A binder for this site, on a bacterial CheR-type methyltransferase domain-containing protein, has two kinds of chemistry to satisfy. The surface mixes aromatic and aliphatic side chains, which favor oily partners, with hydroxyls, amides and backbone groups, which need hydrogen bonds once water is displaced.

Target sequence: MSFSQFFKNVELISELIDHVKILINFQSEIRIWDAGCGMCHSTYMMAILLAESIGMQAYTDKVTIIATDIDELRTFKSNAEIGIYPKSNLTNMPNDLVSKYFEEDNFYYQVKENIRQKVQYKRHDLLTYKSVGSDFDAIICSNVMHHFSPIEQGKVLDMFTSSLKSGGMIFRV

Starting design, a 65-residue minibinder: MKKKFKNLKIKIIHLKFPDSDEDDFKDDDEVRILIYDENDEKILASDMTFKEAKKYRKEIKKYNK

Nothing here is measured in a lab: structures and outcomes alike are computed predictions. Each trial modifies the running best, initially the starting design, and is compared with it.

Trial 1 changes binder leucine 44 to methionine, and the complex is predicted to hold together more tightly than the running best. Both side chains reach from the third strand to the target's Ile84, Tyr85 and Pro86, so the list of partners doesn't explain the gain. Flexible, unbranched methionine may simply fit this hydrophobic patch better. Met44 is carried forward.

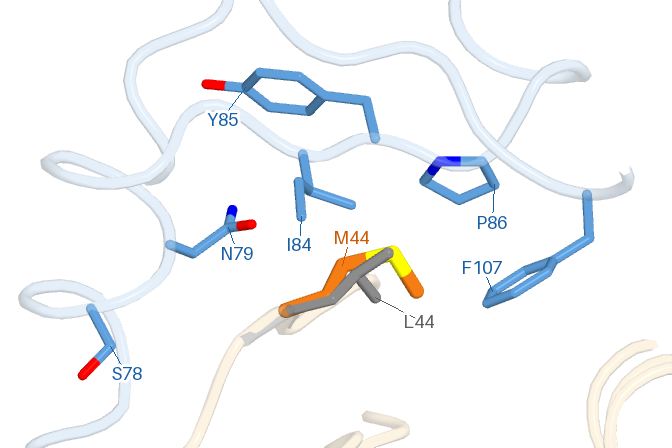
Leucine 44 to methionine near target Ile84, Tyr85 and Pro86, with the old side chain gray, the new one orange and target residues blue. Dashes in these pictures mark polar contacts in a single prediction; the description keeps to bonds found in a majority of the models.

Trial 2 pairs leucine 34 to phenylalanine with methionine 44 to glutamate, and the computed result is a large loss of binding. The variant has no reliable bound arrangement. Leu34, on the second strand, rests against target Thr75, where a ring could be too bulky, while glutamate would bring a charge to the hydrophobic patch. Either could be responsible.

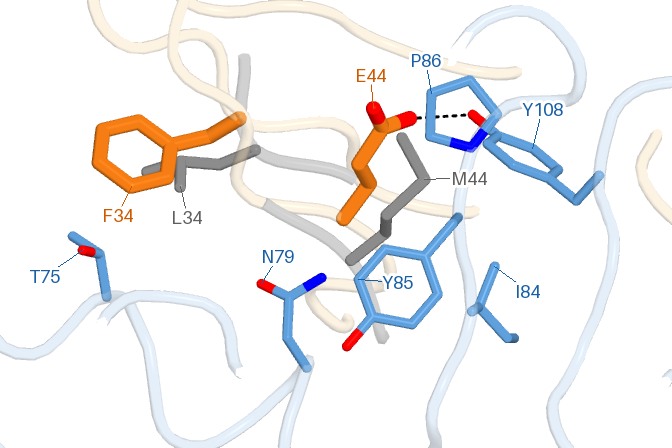
Methionine 44 to glutamate and leucine 34 to phenylalanine, with target Thr75, Ile84, Tyr85 and Pro86.

In trial 3, glutamate 30 to aspartate and aspartate 47 to histidine together lower predicted affinity sharply from the baseline. In the running best, both strand residues touch target Phe3, and Glu30 also reaches Met1. The variant cannot be placed with confidence, perhaps because aspartate falls short or histidine crowds this corner.

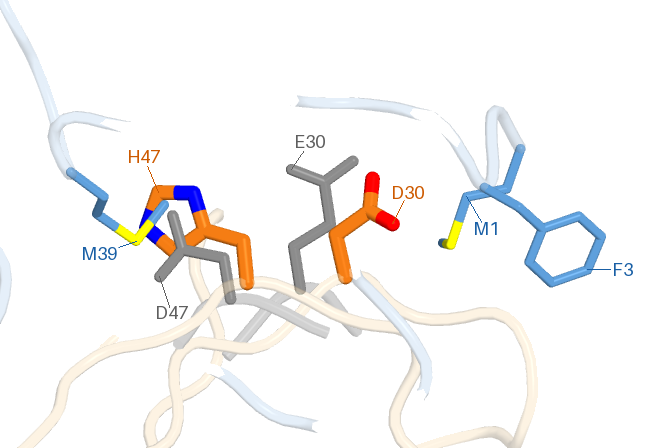
Aspartate 47 to histidine and glutamate 30 to aspartate, with target Met1, Phe3 and Met39.

Trial 4, methionine 48 to leucine, is expected to leave the binder less able to bind. Met48, on the third strand, only grazes target Phe3, and leucine keeps no consistent contact. Binder Pro18 also loses target Leu73, hinting that a branched side chain here shifts how the binder sits.

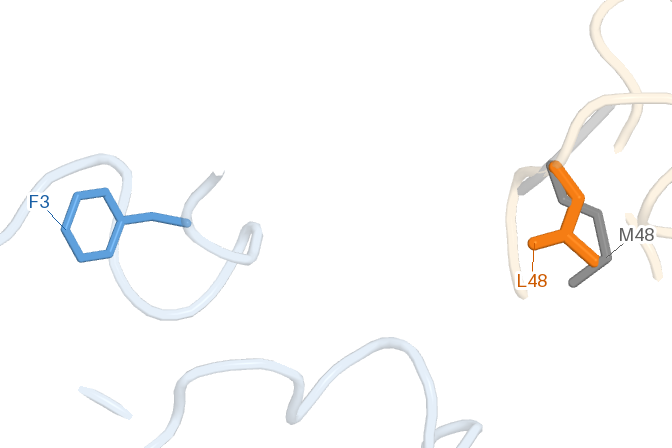
Methionine 48 to leucine, with target Phe3.

The bottom line on trial 5, alanine 45 to leucine, is poorer predicted binding. This third-strand position keeps its contact with target Thr75 and its backbone hydrogen bond to Asn79, and leucine adds Met39. But binder Arg32 loses Met39 and its hydrogen bond to Thr75, and Pro18 loses Leu73. The larger side chain seems to gain its contact by displacing a useful neighbor.

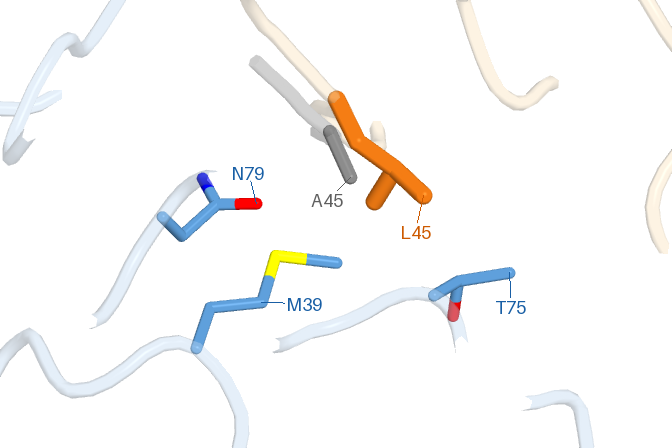
Alanine 45 to leucine, with target Met39, Thr75 and Asn79.

Trial 6 combines glutamate 30 to aspartate with isoleucine 43 to proline, and the complex is modelled as far weaker, with no dependable binding geometry. Ile43 lies against target Ile82 in the running best. Proline lacks a backbone NH and could distort the third strand, though the shortened side chain at position 30 is also a suspect.

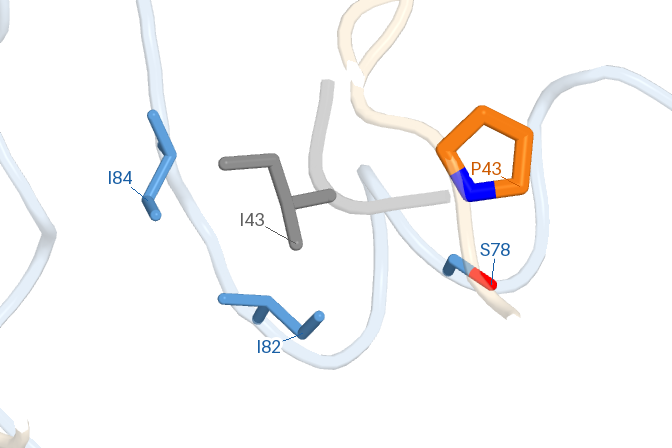
Isoleucine 43 to proline, laid onto the earlier design's pose, with target Ser78, Ile82 and Ile84.

For trial 7, lysine 42 to threonine with methionine 48 to valine, the prediction is a loss relative to the running best. Loop residue 42 trades a hydrogen bond to the backbone of target Arg74 for contact with Ser78, while Val48 still just brushes Phe3. Binder Ile35 and Asp47 pick up Phe107 and Met39, respectively, but Tyr56 loses its hydrogen bond to the Phe107 backbone. The added packing may not repay two lost hydrogen bonds.

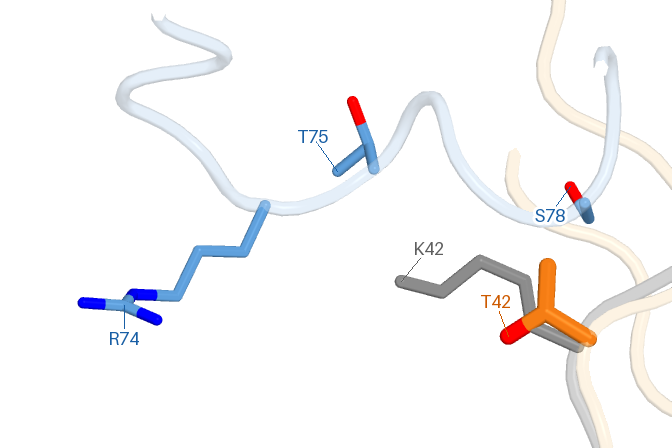
Lysine 42 to threonine, with target Arg74, Thr75 and Ser78.

In trial 8, glutamate 30 to serine and lysine 42 to tryptophan put computed affinity far below the baseline. Where this variant would sit is uncertain. Serine may be too short for target Met1 and Phe3, and a rigid indole is an unlikely substitute for lysine's flexible reach to the Arg74 backbone.

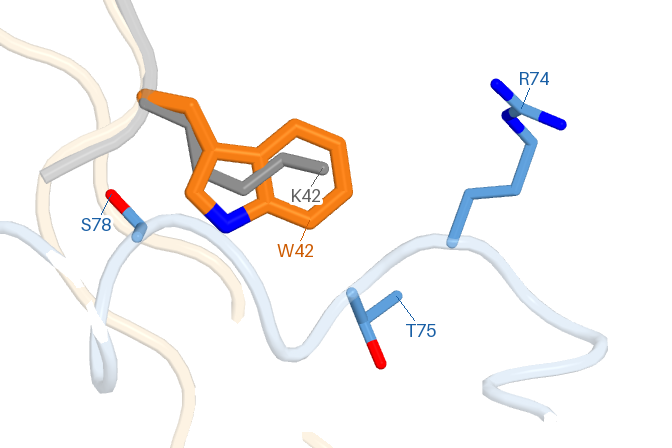
Lysine 42 to tryptophan, with target Arg74, Thr75 and Ser78.

Trial 9, methionine 44 to glutamine plus isoleucine 60 to leucine, is expected to leave the binder much less able to bind. No convincing complex emerges. Glutamine would put a polar amide against target Ile84, Tyr85 and Pro86, echoing the glutamate of trial 2. However, reshaping Ile60, which meets target Phe107 from the binder's helix, could also matter.

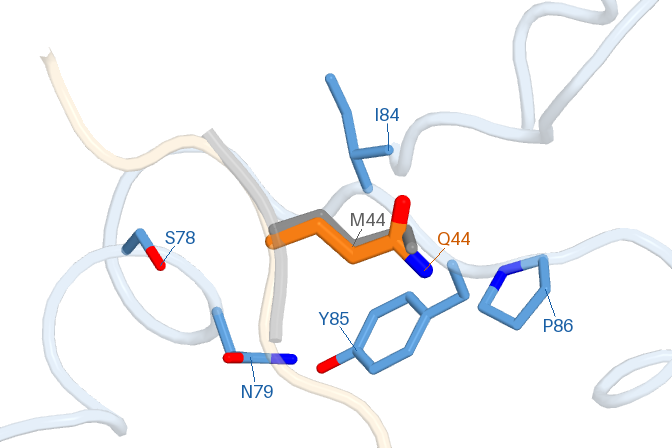
Methionine 44 to glutamine, with target Ile84, Tyr85 and Pro86.

Trial 10 makes two replacements, leucine 8 to glutamine and arginine 32 to isoleucine, and the bottom line is much poorer predicted binding. The variant's position is unresolved. In the running best, loop residue Leu8 meets target Phe107, while second-strand Arg32 lies along Met39, Thr75 and Phe76 and hydrogen-bonds to Thr75. Glutamine is less suited to an aromatic partner, and isoleucine has neither arginine's length nor its donors.

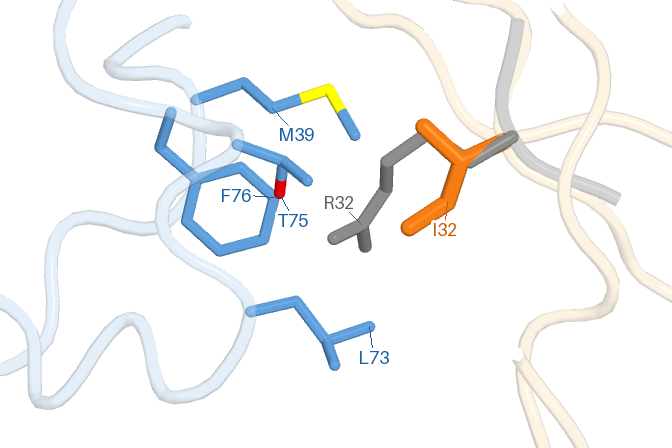
Arginine 32 to isoleucine, with target Met39, Thr75 and Phe76.

Trial 11 changes leucine 34 to methionine, and the complex is predicted to be about as tight as the running best. Methionine keeps the contact with target Thr75, and binder Lys42 gains one with Ser78. A nonpolar side chain of similar size apparently serves equally well. With no clear gain, Leu34 stays.

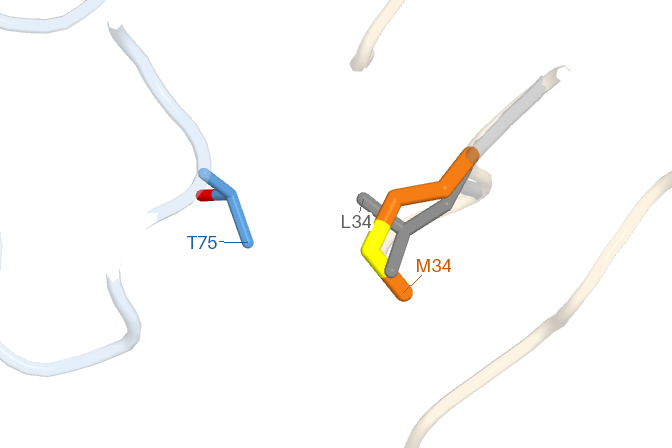
Leucine 34 to methionine, with target Thr75.

For trial 12, lysine 4 to phenylalanine with tyrosine 56 to glutamine, the computed result is a loss of binding. Loop residue 4 gives up its hydrogen bond to target Gln110, but now touches Glu103, Glu104, Asp105, Tyr108 and Gln110 and forms a backbone hydrogen bond to Asp105. On the helix, Gln56 keeps neither tyrosine's packing on Pro86 and Phe107 nor its hydrogen bond to the Phe107 backbone.

Binder Leu8 and Ile60 also lose Phe107, and Phe5 loses Tyr108, although Leu8 and Met44 gain Tyr108 and Asp47 gains Met39. A ring among mostly acidic neighbors may be poor compensation for the loosened grip on Phe107.

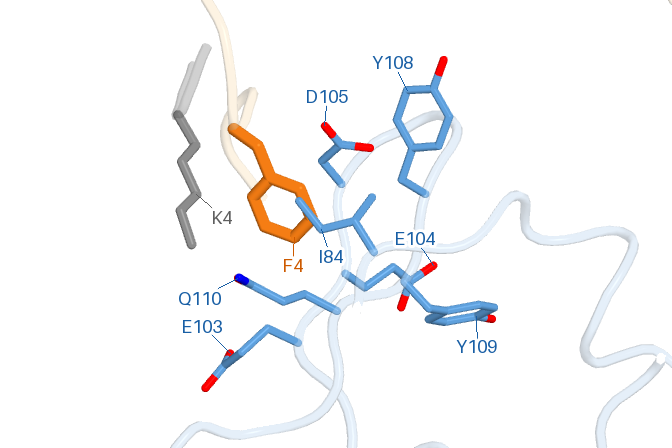
Lysine 4 to phenylalanine, with target Glu103, Glu104, Asp105, Tyr108 and Gln110.

In trial 13, glutamate 41 to lysine and lysine 42 to glutamine raise predicted affinity far above the baseline. Gln42 exchanges the hydrogen bond to target Arg74 for bonds to the Thr75 backbone and to Ser78, against which it also packs. An amide can both donate and accept, which plausibly suits this polar spot.

Its loop neighbor, position 41, goes from no lasting contact to skimming target Ile82, and binder Asp47 gains Met39. Gln42 is the more visible explanation, but the charge reversal at 41 could contribute. Both replacements are carried forward.

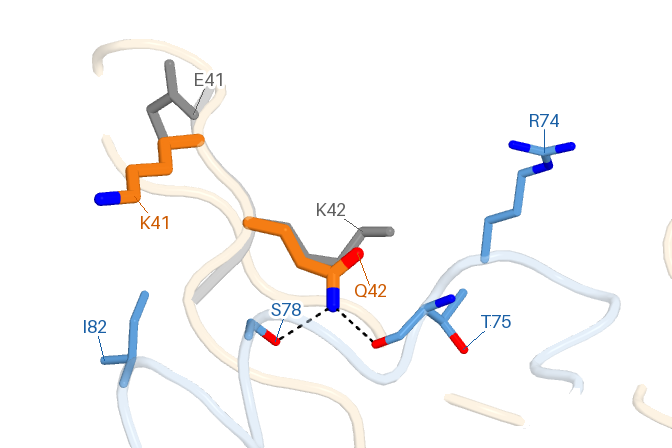
Lysine 42 to glutamine and glutamate 41 to lysine, with target Arg74, Thr75, Ser78 and Ile82.

Trial 14, glutamate 30 to tyrosine plus glutamine 42 to tyrosine, is expected to leave the binder far less able to bind. The variant has no trustworthy placement. A bulky ring is unlikely to reproduce glutamine's hydrogen bonds to target Thr75 and Ser78, and the other tyrosine may crowd Met1 and Phe3.

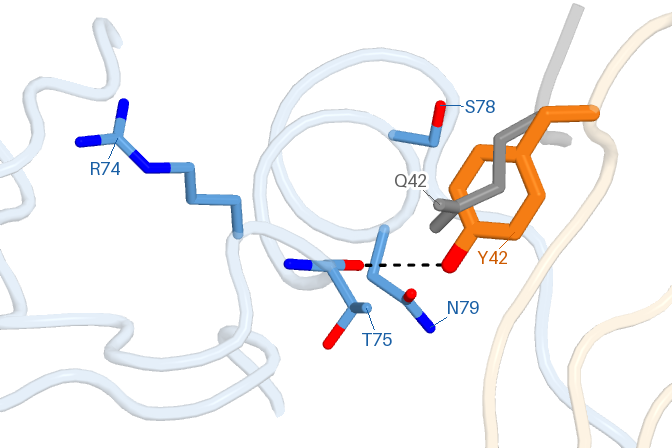
Glutamine 42 to tyrosine, with target Arg74, Thr75, Ser78 and Asn79.

The bottom line on trial 15, leucine 34 to tyrosine with glutamine 42 to asparagine, is much poorer predicted binding. Tyr34 still touches target Thr75. Asn42 hydrogen-bonds to Ser78 through both side chain and backbone, but loses the packing there and the bond to Thr75. Binder Pro18, Arg32 and Ile43 lose Leu73, Phe76 and Ile84, respectively, while Ile35 gains Phe107. A shorter amide, a larger ring or both may pull the interface out of alignment.

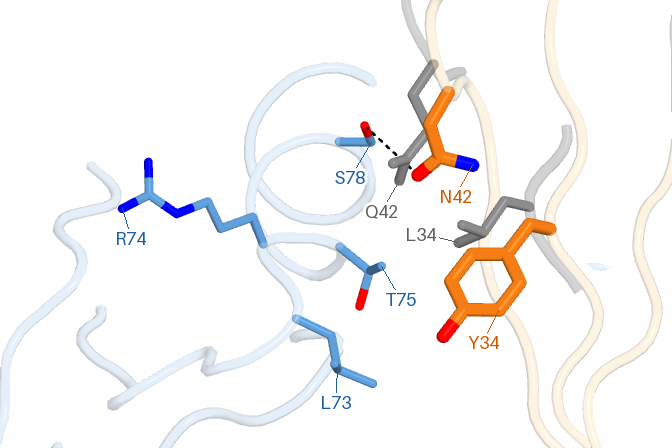
Glutamine 42 to asparagine and leucine 34 to tyrosine, with target Leu73, Arg74, Thr75 and Ser78.

Trial 16 changes leucine 34 to serine, and the complex is modelled as less tight than the running best. Serine scarcely reaches target Thr75, and binder Ile43 loses Ile84. Together with the tolerated methionine, this suggests that position 34 needs enough nonpolar bulk to cover Thr75.

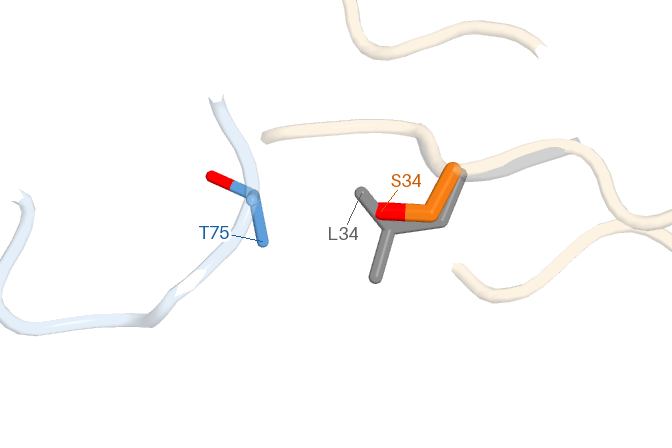
Leucine 34 to serine, with target Thr75.

The overall best is the design from trial 13, which differs from the start by Lys41, Gln42 and Met44. Its modelled interface is confident, and it is predicted to bind far better than the starting design.

Final sequence: MKKKFKNLKIKIIHLKFPDSDEDDFKDDDEVRILIYDENDKQIMASDMTFKEAKKYRKEIKKYNK

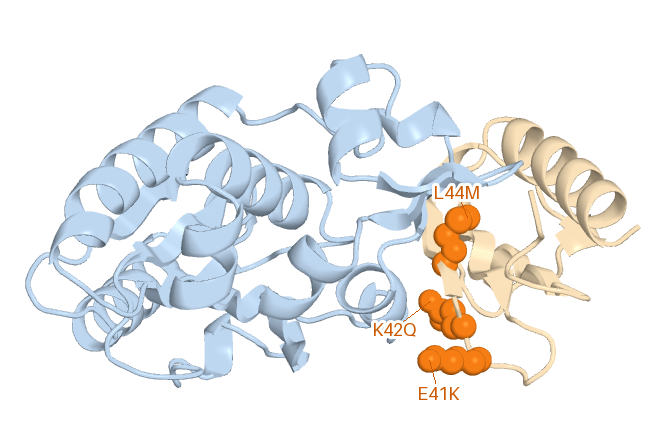
The final complex, with the target pale blue, the binder pale orange and side chains that differ from the start as orange spheres.

The predictions favor a binder that matches each part of this mixed surface. On the polar side, they favor glutamine at binder position 42, alongside Lys41, bridging target Thr75 and Ser78. Around Thr75 they favor leucine or methionine at 34, a small alanine at 45, and room for Arg32 to pack and hydrogen-bond. On the hydrophobic side, they favor methionine at 44 against target Ile84, Tyr85 and Pro86. The best design also keeps Ile43 on Ile82 and Ile84, and surrounds Phe107 with Leu8, Tyr56, Ile60 and Tyr63.

The clearest things to avoid, each tested alone, are leucine at 45 or 48 and serine at 34. Polar residues at 44, rings at 34 or 42, and any replacement of Glu30 also fare badly, but only in pairs, so those warnings are less certain. Above all, the predictions favor keeping the existing fit intact, since several variants gain new contacts while losing established ones and come out worse.